# Refining an antibody against a helix-turn-helix regulator

The target is a helix-turn-helix transcriptional regulator from Comamonadaceae, or possibly one domain of it. Its binding site spans helices and loops, mixing hydrophobic and charged side chains.

Target sequence: MERTFSTSEEPTPEERAASSFRMLEAACREAGHFITGDGRVTDEAVAGLLGIAKDTLANWRAEGKGPRHYRIGIKGGRVTYRLDDLARWIESTRDDGPC

Starting antibody Fv: VH: EVQLVESGGGLVQPGRSLRLSCAASGFDLRWSILHWVRQAPGKGLEWVSGIDVLINFIGYADSVKGRFIISRDNAKNSLHLQMNSLRVEDTALYYCAKTSPPILRALSRDEDDDKHVWGQGTTVTVSS VL: QSVLTQPPSVSGAPGQRVTISCTGSSSSNIDIDYVHWYQQLPGTAPKLLIYDANKRASGVPDRFSGSKSGTSASLAITGLQAEDEADYYCQSRDSKNNVYVFGGGTRLTVL

Co-folded model of the target and the binder:
């Protein structure tokens, strides 16, 4: 496929996010993580995809960092993450992450 | 083919500096967990430093903290270790190593030999 | 020394079963789901055997297996063969101290 807006050999940020979304989707399917109809997964799935403990991910939420999350339920008990948000967060981390 | 090639080792006096380089080919460093691992003669493996890009991690073993600086150069697809204030006990074979993050380890395309890759190592000797 | 403790040595006769333990200390928080096992033959770089506690790397015979329980992981080798004589290391992340760590290593001798 030919690029129409770039003189660079490198993919655009949107192309990278779309590729990362497809990787996340495939990894969830291979690991047996349920994906809702609107593309959400549990905090357990996200922790597994990132290779961290659920408690580490919970600490990130409490510190106001990490991927965007959504709370569901009366007490805010269930946490979900959208795979498209996770893909964008991953690509931002790859760009801005430690060098 | 996925490859890591270390360079920059040598013989240096205590208190001096060396910079190790690791040229990576066949994979994207920004999708990787990257490590320096050393092995002193006749001893076991010791993790020295690492970068996990996806979780925004840089870490150092206590034995090198404050003296060694890990870095990566995305344009050159290379990993580096700046080793300052070298001591005799830093004498070792230094390996560059890569592991795929769980996302990639779960995919059938990122098969077996690509999940964990080691270089051949570069020797650092710190001696008066 | 290491927060991951392995026995310094194990031995077995050909055809027997041996196990190598890898136990996290109370001063650490080992990501036990992500323990990896490496085999190192003399004069060579380490070779991956088991990743993510219990998954075999490509080309590794099924007589090698990994398991986990609590803060411990274990490598089992059944049908022991002479070529299994090597040093074995476990490795994981210590999330309490924000480091990666290797076990001290285990020398396997085949009698």
């Amino acid at each position: 496929m030919e690029r129409t807006f770039s003189t660079s050999e490198e993919p655009t940020p949107e192309e990278r996010a779309a590729s990362s979304f497809r990787m996340l989707e495939a990894a969830c399917r291979e690991a047996g993580h349920f994906i809702t109809g609107d593309g959400r997964v549990t905090d357990e799935a996200v922790a597994g995809l990132l290779g961290i403990a659920k408690d580490t991910l919970a600490n990130w939420r409490a510190e106001g960092k990490g991927p965007r999350h959504y709370r569901i339920g009366i007490k805010g008990g269930r946490v979900t993450y959208r795979l498209d948000d996770l893909a964008r967060w991953i690509e931002s981390t790859r760009d801005d992450g430690p060098c | 083919e996925v490859q890591l090639v270390e360079s920059g080792g040598g013989l240096v006096q205590p208190g001096r500096s060396l910079r190790l380089s690791c040229a990576a080919s066949g994979f994207d460093l920004r999708w990787s967990i990257l490590h320096w691992v050393r092995q002193a003669p006749g001893k076991g493996l010791e993790w020295v430093s690492g970068i996990d890009v996806l979780i925004n991690f840089i870490g150092y073993a206590d034995s090198v903290k404050g003296r060694f600086i890990i870095s990566r150069d995305n344009a050159k697809n290379s990993l580096h270790l700046q080793m300052n204030s070298l001591r005799v006990e830093d004498t070792a074979l230094y390996y560059c190593a890569k592991t795929s993050p769980p996302i990639l380890r779960a995919l059938s395309r990122d098969e077996d030999d690509d999940k964990h890759v080691w270089g051949q190592g570069t020797t650092v000797t710190v001696s008066s | 020394q290491s927060v991951l403790t392995q026995p310094p040595s194990v031995s077995g006769a050909p055809g027997q079963r041996v196990t190598i333990s890898c136990t996290g200390s109370s001063s650490s928080n080992i990501d036990i789901d992500y323990v990896h096992w490496y085999q190192q033959l003399p004069g060579t770089a380490p070779k991956l055997l088991i990743y993510d506690a219990n998954k075999r790397a490509s080309g590794v015979p099924d007589r090698f297996s990994g398991s986990k329980s609590g803060t411990s992981a274990s490598l089992a080798i059944t049908g022991l063969q002479a070529e299994d004589e090597a040093d074995y290391y476990c490795q994981s992340r210590d999330s309490k101290n924000n480091v990666y760590v290797f076990g001290g290593g285990t020398r396997l001798t085949v009698l």

Antibody residues are labelled VH or VL, and each chain is numbered sequentially. All structures and binding outcomes here are computational estimates, and none has been measured. Each round starts from the running best, and mutations carry forward only where stated.

## Round 1

With A to L at VH position 106 in place, the target is predicted to be engaged better than by the starting design. In CDR-H3, alanine meets target A27, while leucine also reaches A31, probably covering more of that helix with nonpolar surface. The mutation is kept.

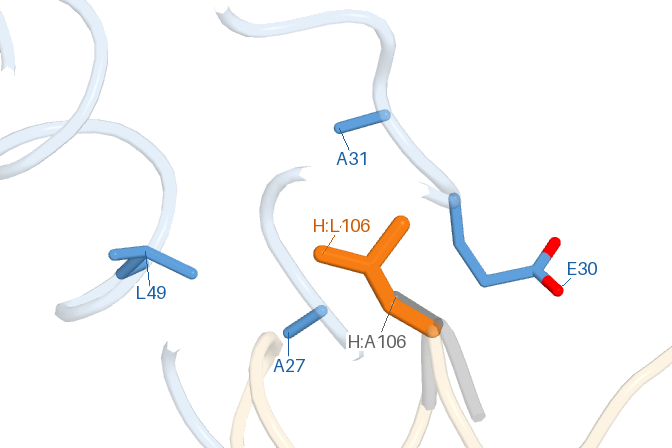
A to L at VH 106 beside target A27 and A31, with the old side chain gray, the new one orange and target residues blue. These views use one predicted model apiece and draw its polar contacts as dashes; the description keeps to bonds found in a majority of the models.

## Round 2

Combining W to F at VH position 31 with I to L at VH position 103 makes predicted binding weaker. The smaller ring retains target M23 and R94 but loses I90. Leucine keeps target L24, adds M23 and trades packing against L49 for a backbone hydrogen bond. Either mutation could be responsible.

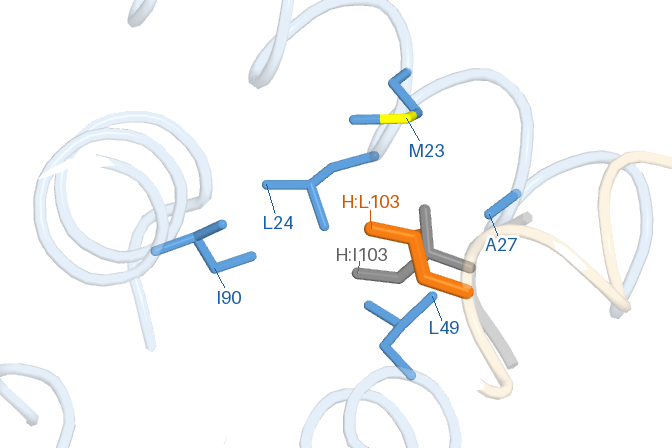
I to L at VH 103, near target M23, L24 and L49.

## Round 3

When R to W at VH position 30 and Y to A at VL position 34 are introduced, modelled binding is weakened. Tryptophan lies against target I90 and R94. It removes a positive charge near target R16 and R94, but sacrifices a salt bridge to D95. Alanine gives up tyrosine's contact with target G51, and VH W31, V53 and L54 lose target R94. These losses may outweigh any relief from repulsion.

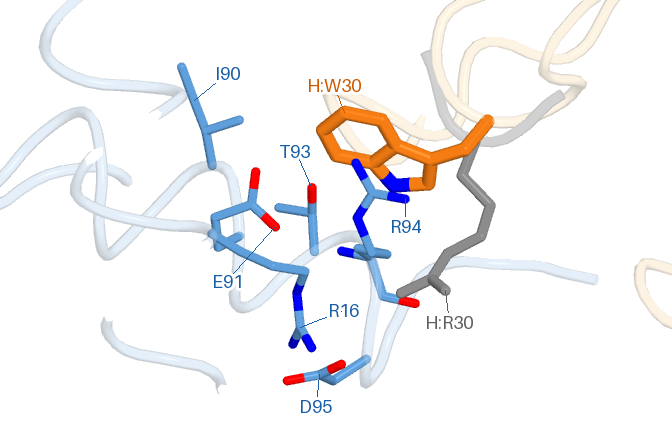
R to W at VH 30, near target R16, I90, R94 and D95.

## Round 4

Once I to L at VH position 103 and L to E at VH position 104 are made, binding is expected to decrease sharply. Previously, isoleucine meets target L24 and L49, and leucine grazes M23. The variant cannot be placed reliably, so its contacts are unknown. A carboxylate may be costly beside this hydrophobic patch, though it is not tested alone.

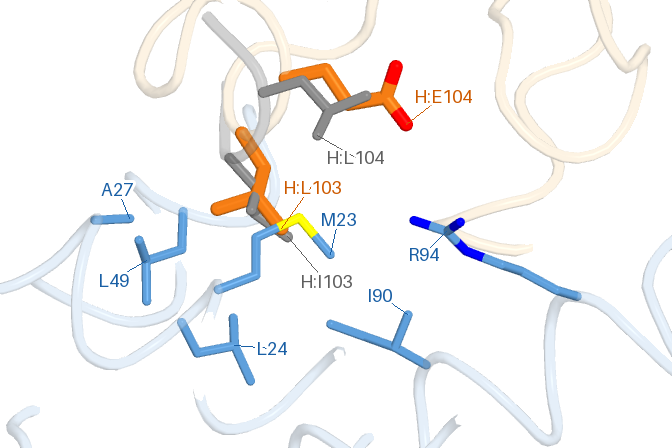
I to L at VH 103 and L to E at VH 104, with target M23, L24 and L49.

## Round 5

With W to F at VH position 31 alone, predicted engagement is worse than for the running best. The ring again loses target I90, and VH L54 loses target R94. In this pose, tryptophan's larger ring appears useful for spanning target M23 and I90.

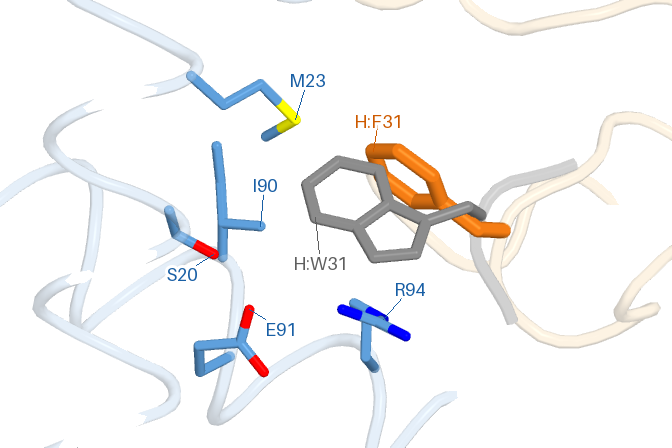
W to F at VH 31, near target M23, I90 and R94.

## Round 6

N to I at VH position 56 makes computed binding weaker. This CDR-H2 asparagine only skims target T93, G97 and P98, whereas isoleucine rests against W89 and P98. The added packing does not explain the decline.

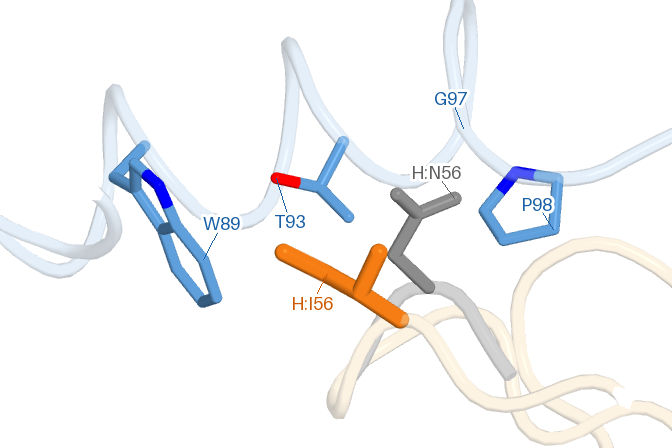
N to I at VH 56, near target W89, T93, G97 and P98.

## Round 7

When D to N at VH position 52 and I to L at VH position 103 are introduced, predicted binding is greatly improved. Aspartate has no stable contact, but asparagine, whose neutral amide can donate hydrogen bonds, bonds to the target L50 backbone. The pose shifts. Where isoleucine meets target L24 and L49, leucine nestles among C28, A31, H33, A45, G48 and L49, bonding backbone to backbone with G48. VH D28 loses its salt bridge to target R94.

The same leucine appears in rounds 2 and 4, so the gain may depend on asparagine or on the pairing. Both mutations are kept.

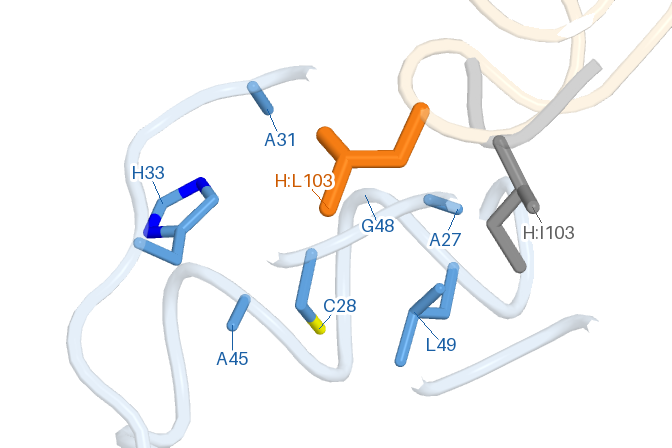
I to L at VH 103 among target C28, A31, H33, A45, G48 and L49, with the old binder laid onto the new pose.

## Round 8

Once V to W at VH position 53 and L to S at VH position 103 are made, binding is expected to fall far below the running best. No dependable pose emerges. Small, polar serine probably cannot fill leucine's largely nonpolar niche, and tryptophan may crowd a spot where valine only brushes target R94.

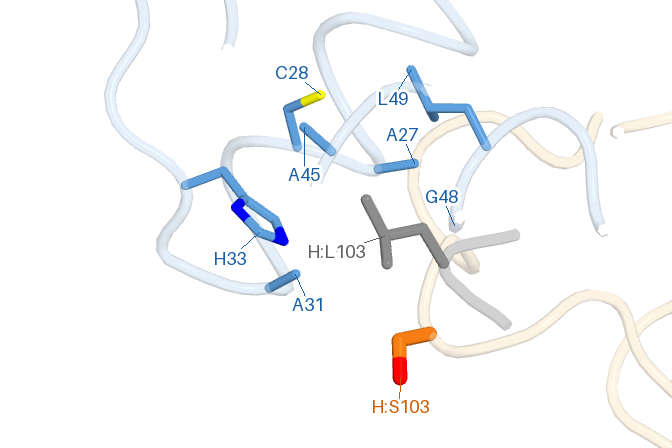
L to S at VH 103 near target C28, A45 and L49, with the variant laid onto the earlier pose.

## Round 9

With W to S at VH position 31 and L to W at VH position 54 in place, modelled engagement is far worse. Serine loses the ring's contacts with target S20 and M23, while the new tryptophan presses on I90 and R94, which leucine only skims. The pose shifts and VH N52 loses its bond to target L50, suggesting that relocating the bulk disturbs the wider fit.

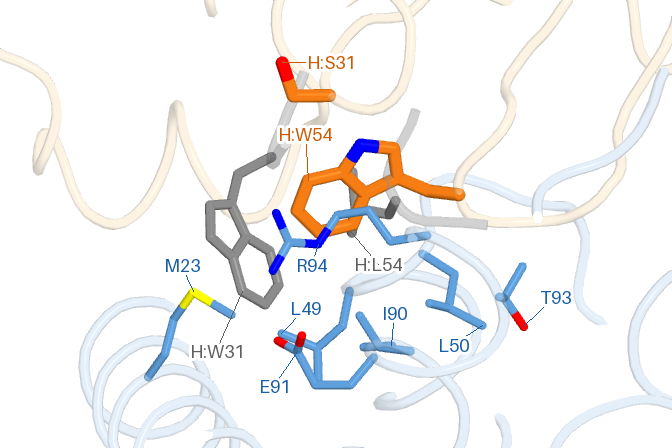
W to S at VH 31 and L to W at VH 54, with target M23, I90 and R94.

## Round 10

P to L at VH position 101 with K to R at VL position 96 makes essentially no difference to predicted binding. Leucine loosens proline's contact with target L50 and G51. Arginine grazes target D55, T56 and N59, where lysine has no lasting contact. As the pose shifts, VH R30 exchanges target R94 for a hydrogen bond to S20, and gains and losses may cancel. Neither mutation is kept.

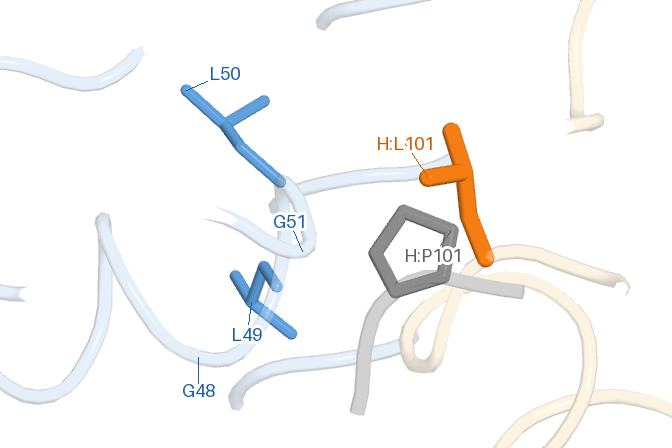
P to L at VH 101, near target L49, L50 and G51.

## Round 11

When W to F at VH position 31 and P to L at VH position 101 are introduced, computed binding is improved. Phenylalanine keeps target M23 but loses S20, and leucine again loosens contact with L50 and G51. Elsewhere, VH R30 leaves target R94, while VH L54, I55 and F57 gain target I90, T93 and P98, respectively.

The benefit therefore seems indirect. The contrast with round 5 suggests that phenylalanine's effect depends on the surrounding sequence and pose. Both mutations are kept.

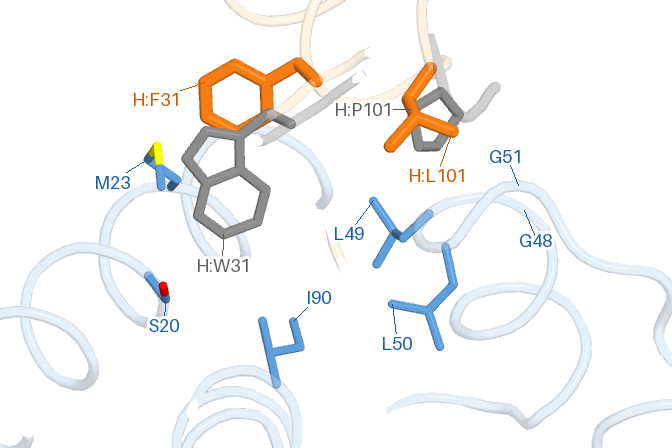
W to F at VH 31 and P to L at VH 101, with target S20, M23, L50 and G51.

## Round 12

Once R to I at VH position 30 and R to Y at VL position 93 are made, binding is expected to decrease steeply. Isoleucine touches target R94 but cannot replace arginine's hydrogen bond to S20. In CDR-L3, arginine bonds to the backbone of target G51 and I52, whereas tyrosine merely brushes A53 and T56. VL S95 and K96 also lose their bonds to target T56, so lost hydrogen bonding is a plausible cause.

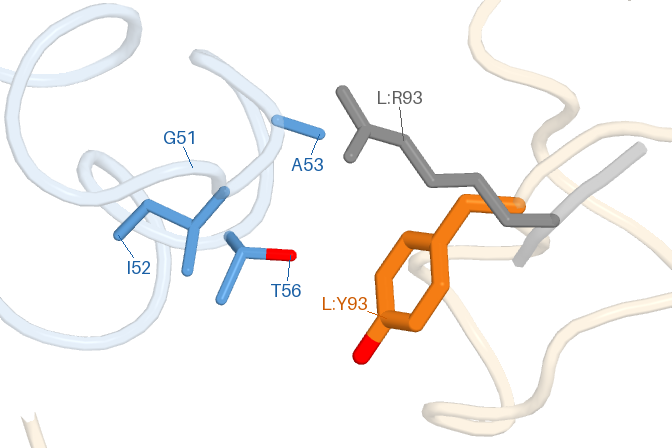
R to Y at VL 93, near target G51, I52, A53 and T56.

## Round 13

With F to M at VH position 57 and R to I at VL position 93 in place, the target is predicted to be engaged worse. Methionine retains target W60 and P98 but misses I52 and T56, which the ring covers. Isoleucine keeps only target A53, lacking arginine's hydrogen bond donors. Both losses may contribute.

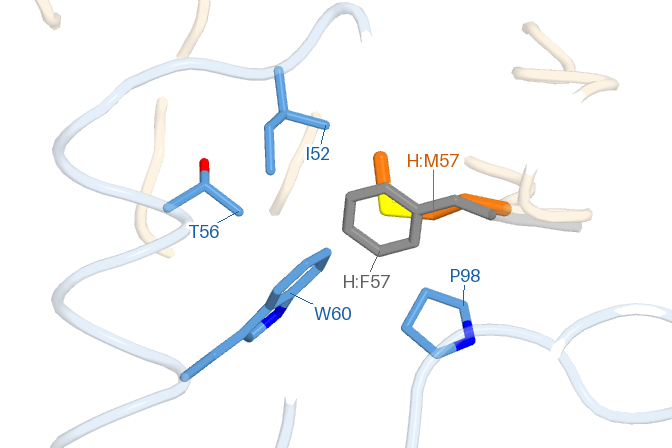
F to M at VH 57, near target I52, T56, W60 and P98.

## Round 14

N to Q at VH position 56 with F to L at VH position 57 makes modelled binding much weaker. Asparagine bonds to the target R94 backbone and lies against G97, while the longer glutamine only grazes D96. Leucine reduces phenylalanine's broad contact to a light touch on target I52. Similar chemistry apparently cannot substitute for shape across this pair.

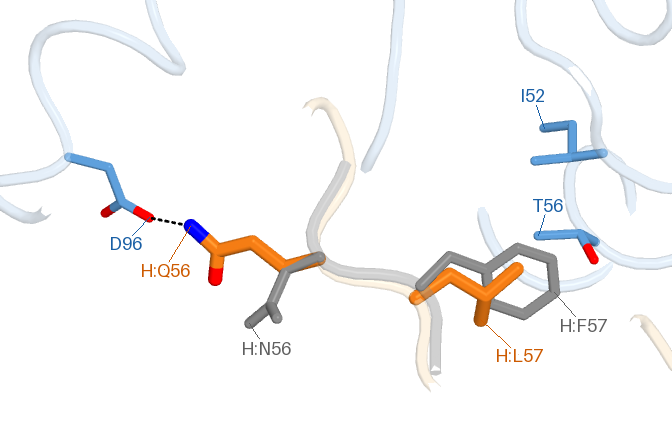
N to Q at VH 56 and F to L at VH 57 near target I52, T56 and D96, with the old binder laid onto the new pose.

## Round 15

When I to L at VH position 55 and R to G at VL position 93 are introduced, predicted binding is greatly weakened. Leucine keeps target W89 and adds W60, but loses packing and a backbone hydrogen bond with T93. Glycine retains none of arginine's contacts. The pose shifts and VH N52 and N56 lose their hydrogen bonds, which probably compounds the damage.

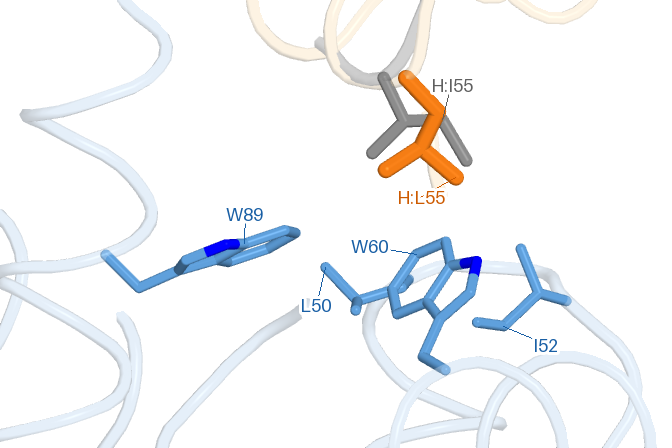
I to L at VH 55 near target W60 and W89, with the old binder laid onto the new pose.

## What this target wants from a binder

The overall best is the round 11 design, predicted to bind far better than the start, with a confidently modelled interface. Its new residues are VH F31, N52, L101, L103 and L106.

Final sequence: VH: EVQLVESGGGLVQPGRSLRLSCAASGFDLRFSILHWVRQAPGKGLEWVSGINVLINFIGYADSVKGRFIISRDNAKNSLHLQMNSLRVEDTALYYCAKTSLPLLRLLSRDEDDDKHVWGQGTTVTVSS VL: QSVLTQPPSVSGAPGQRVTISCTGSSSSNIDIDYVHWYQQLPGTAPKLLIYDANKRASGVPDRFSGSKSGTSASLAITGLQAEDEADYYCQSRDSKNNVYVFGGGTRLTVL

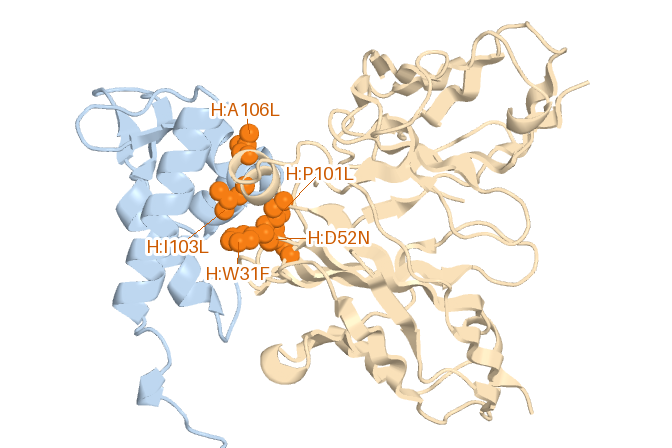
The final complex, with the target pale blue, the binder pale orange and side chains that differ from the start as orange spheres.

The predictions favor hydrophobic side chains against the target's helices: VH L103 on target L24 and L49, VH L106 on target E30 and A31, and VH L107 on target M23, A26 and A27. An aromatic ring at VH 31 covers target M23, with the preferred size depending on context. VH L54 and I55 supply aliphatic contacts around target L50, W89 and I90, while the VH F57 ring spans target I52, T56, W60 and P98.

They also favor hydrogen bonds to the target's backbone, through asparagines at VH 52 and 56 and arginine at VL 93.

Although mostly tested in pairs, the mutations to avoid appear to be serine at VH 31 or 103, negative charge at VH 104, tryptophan at VH 53 or 54, and replacements of VH R30, I55, N56, F57 or VL R93.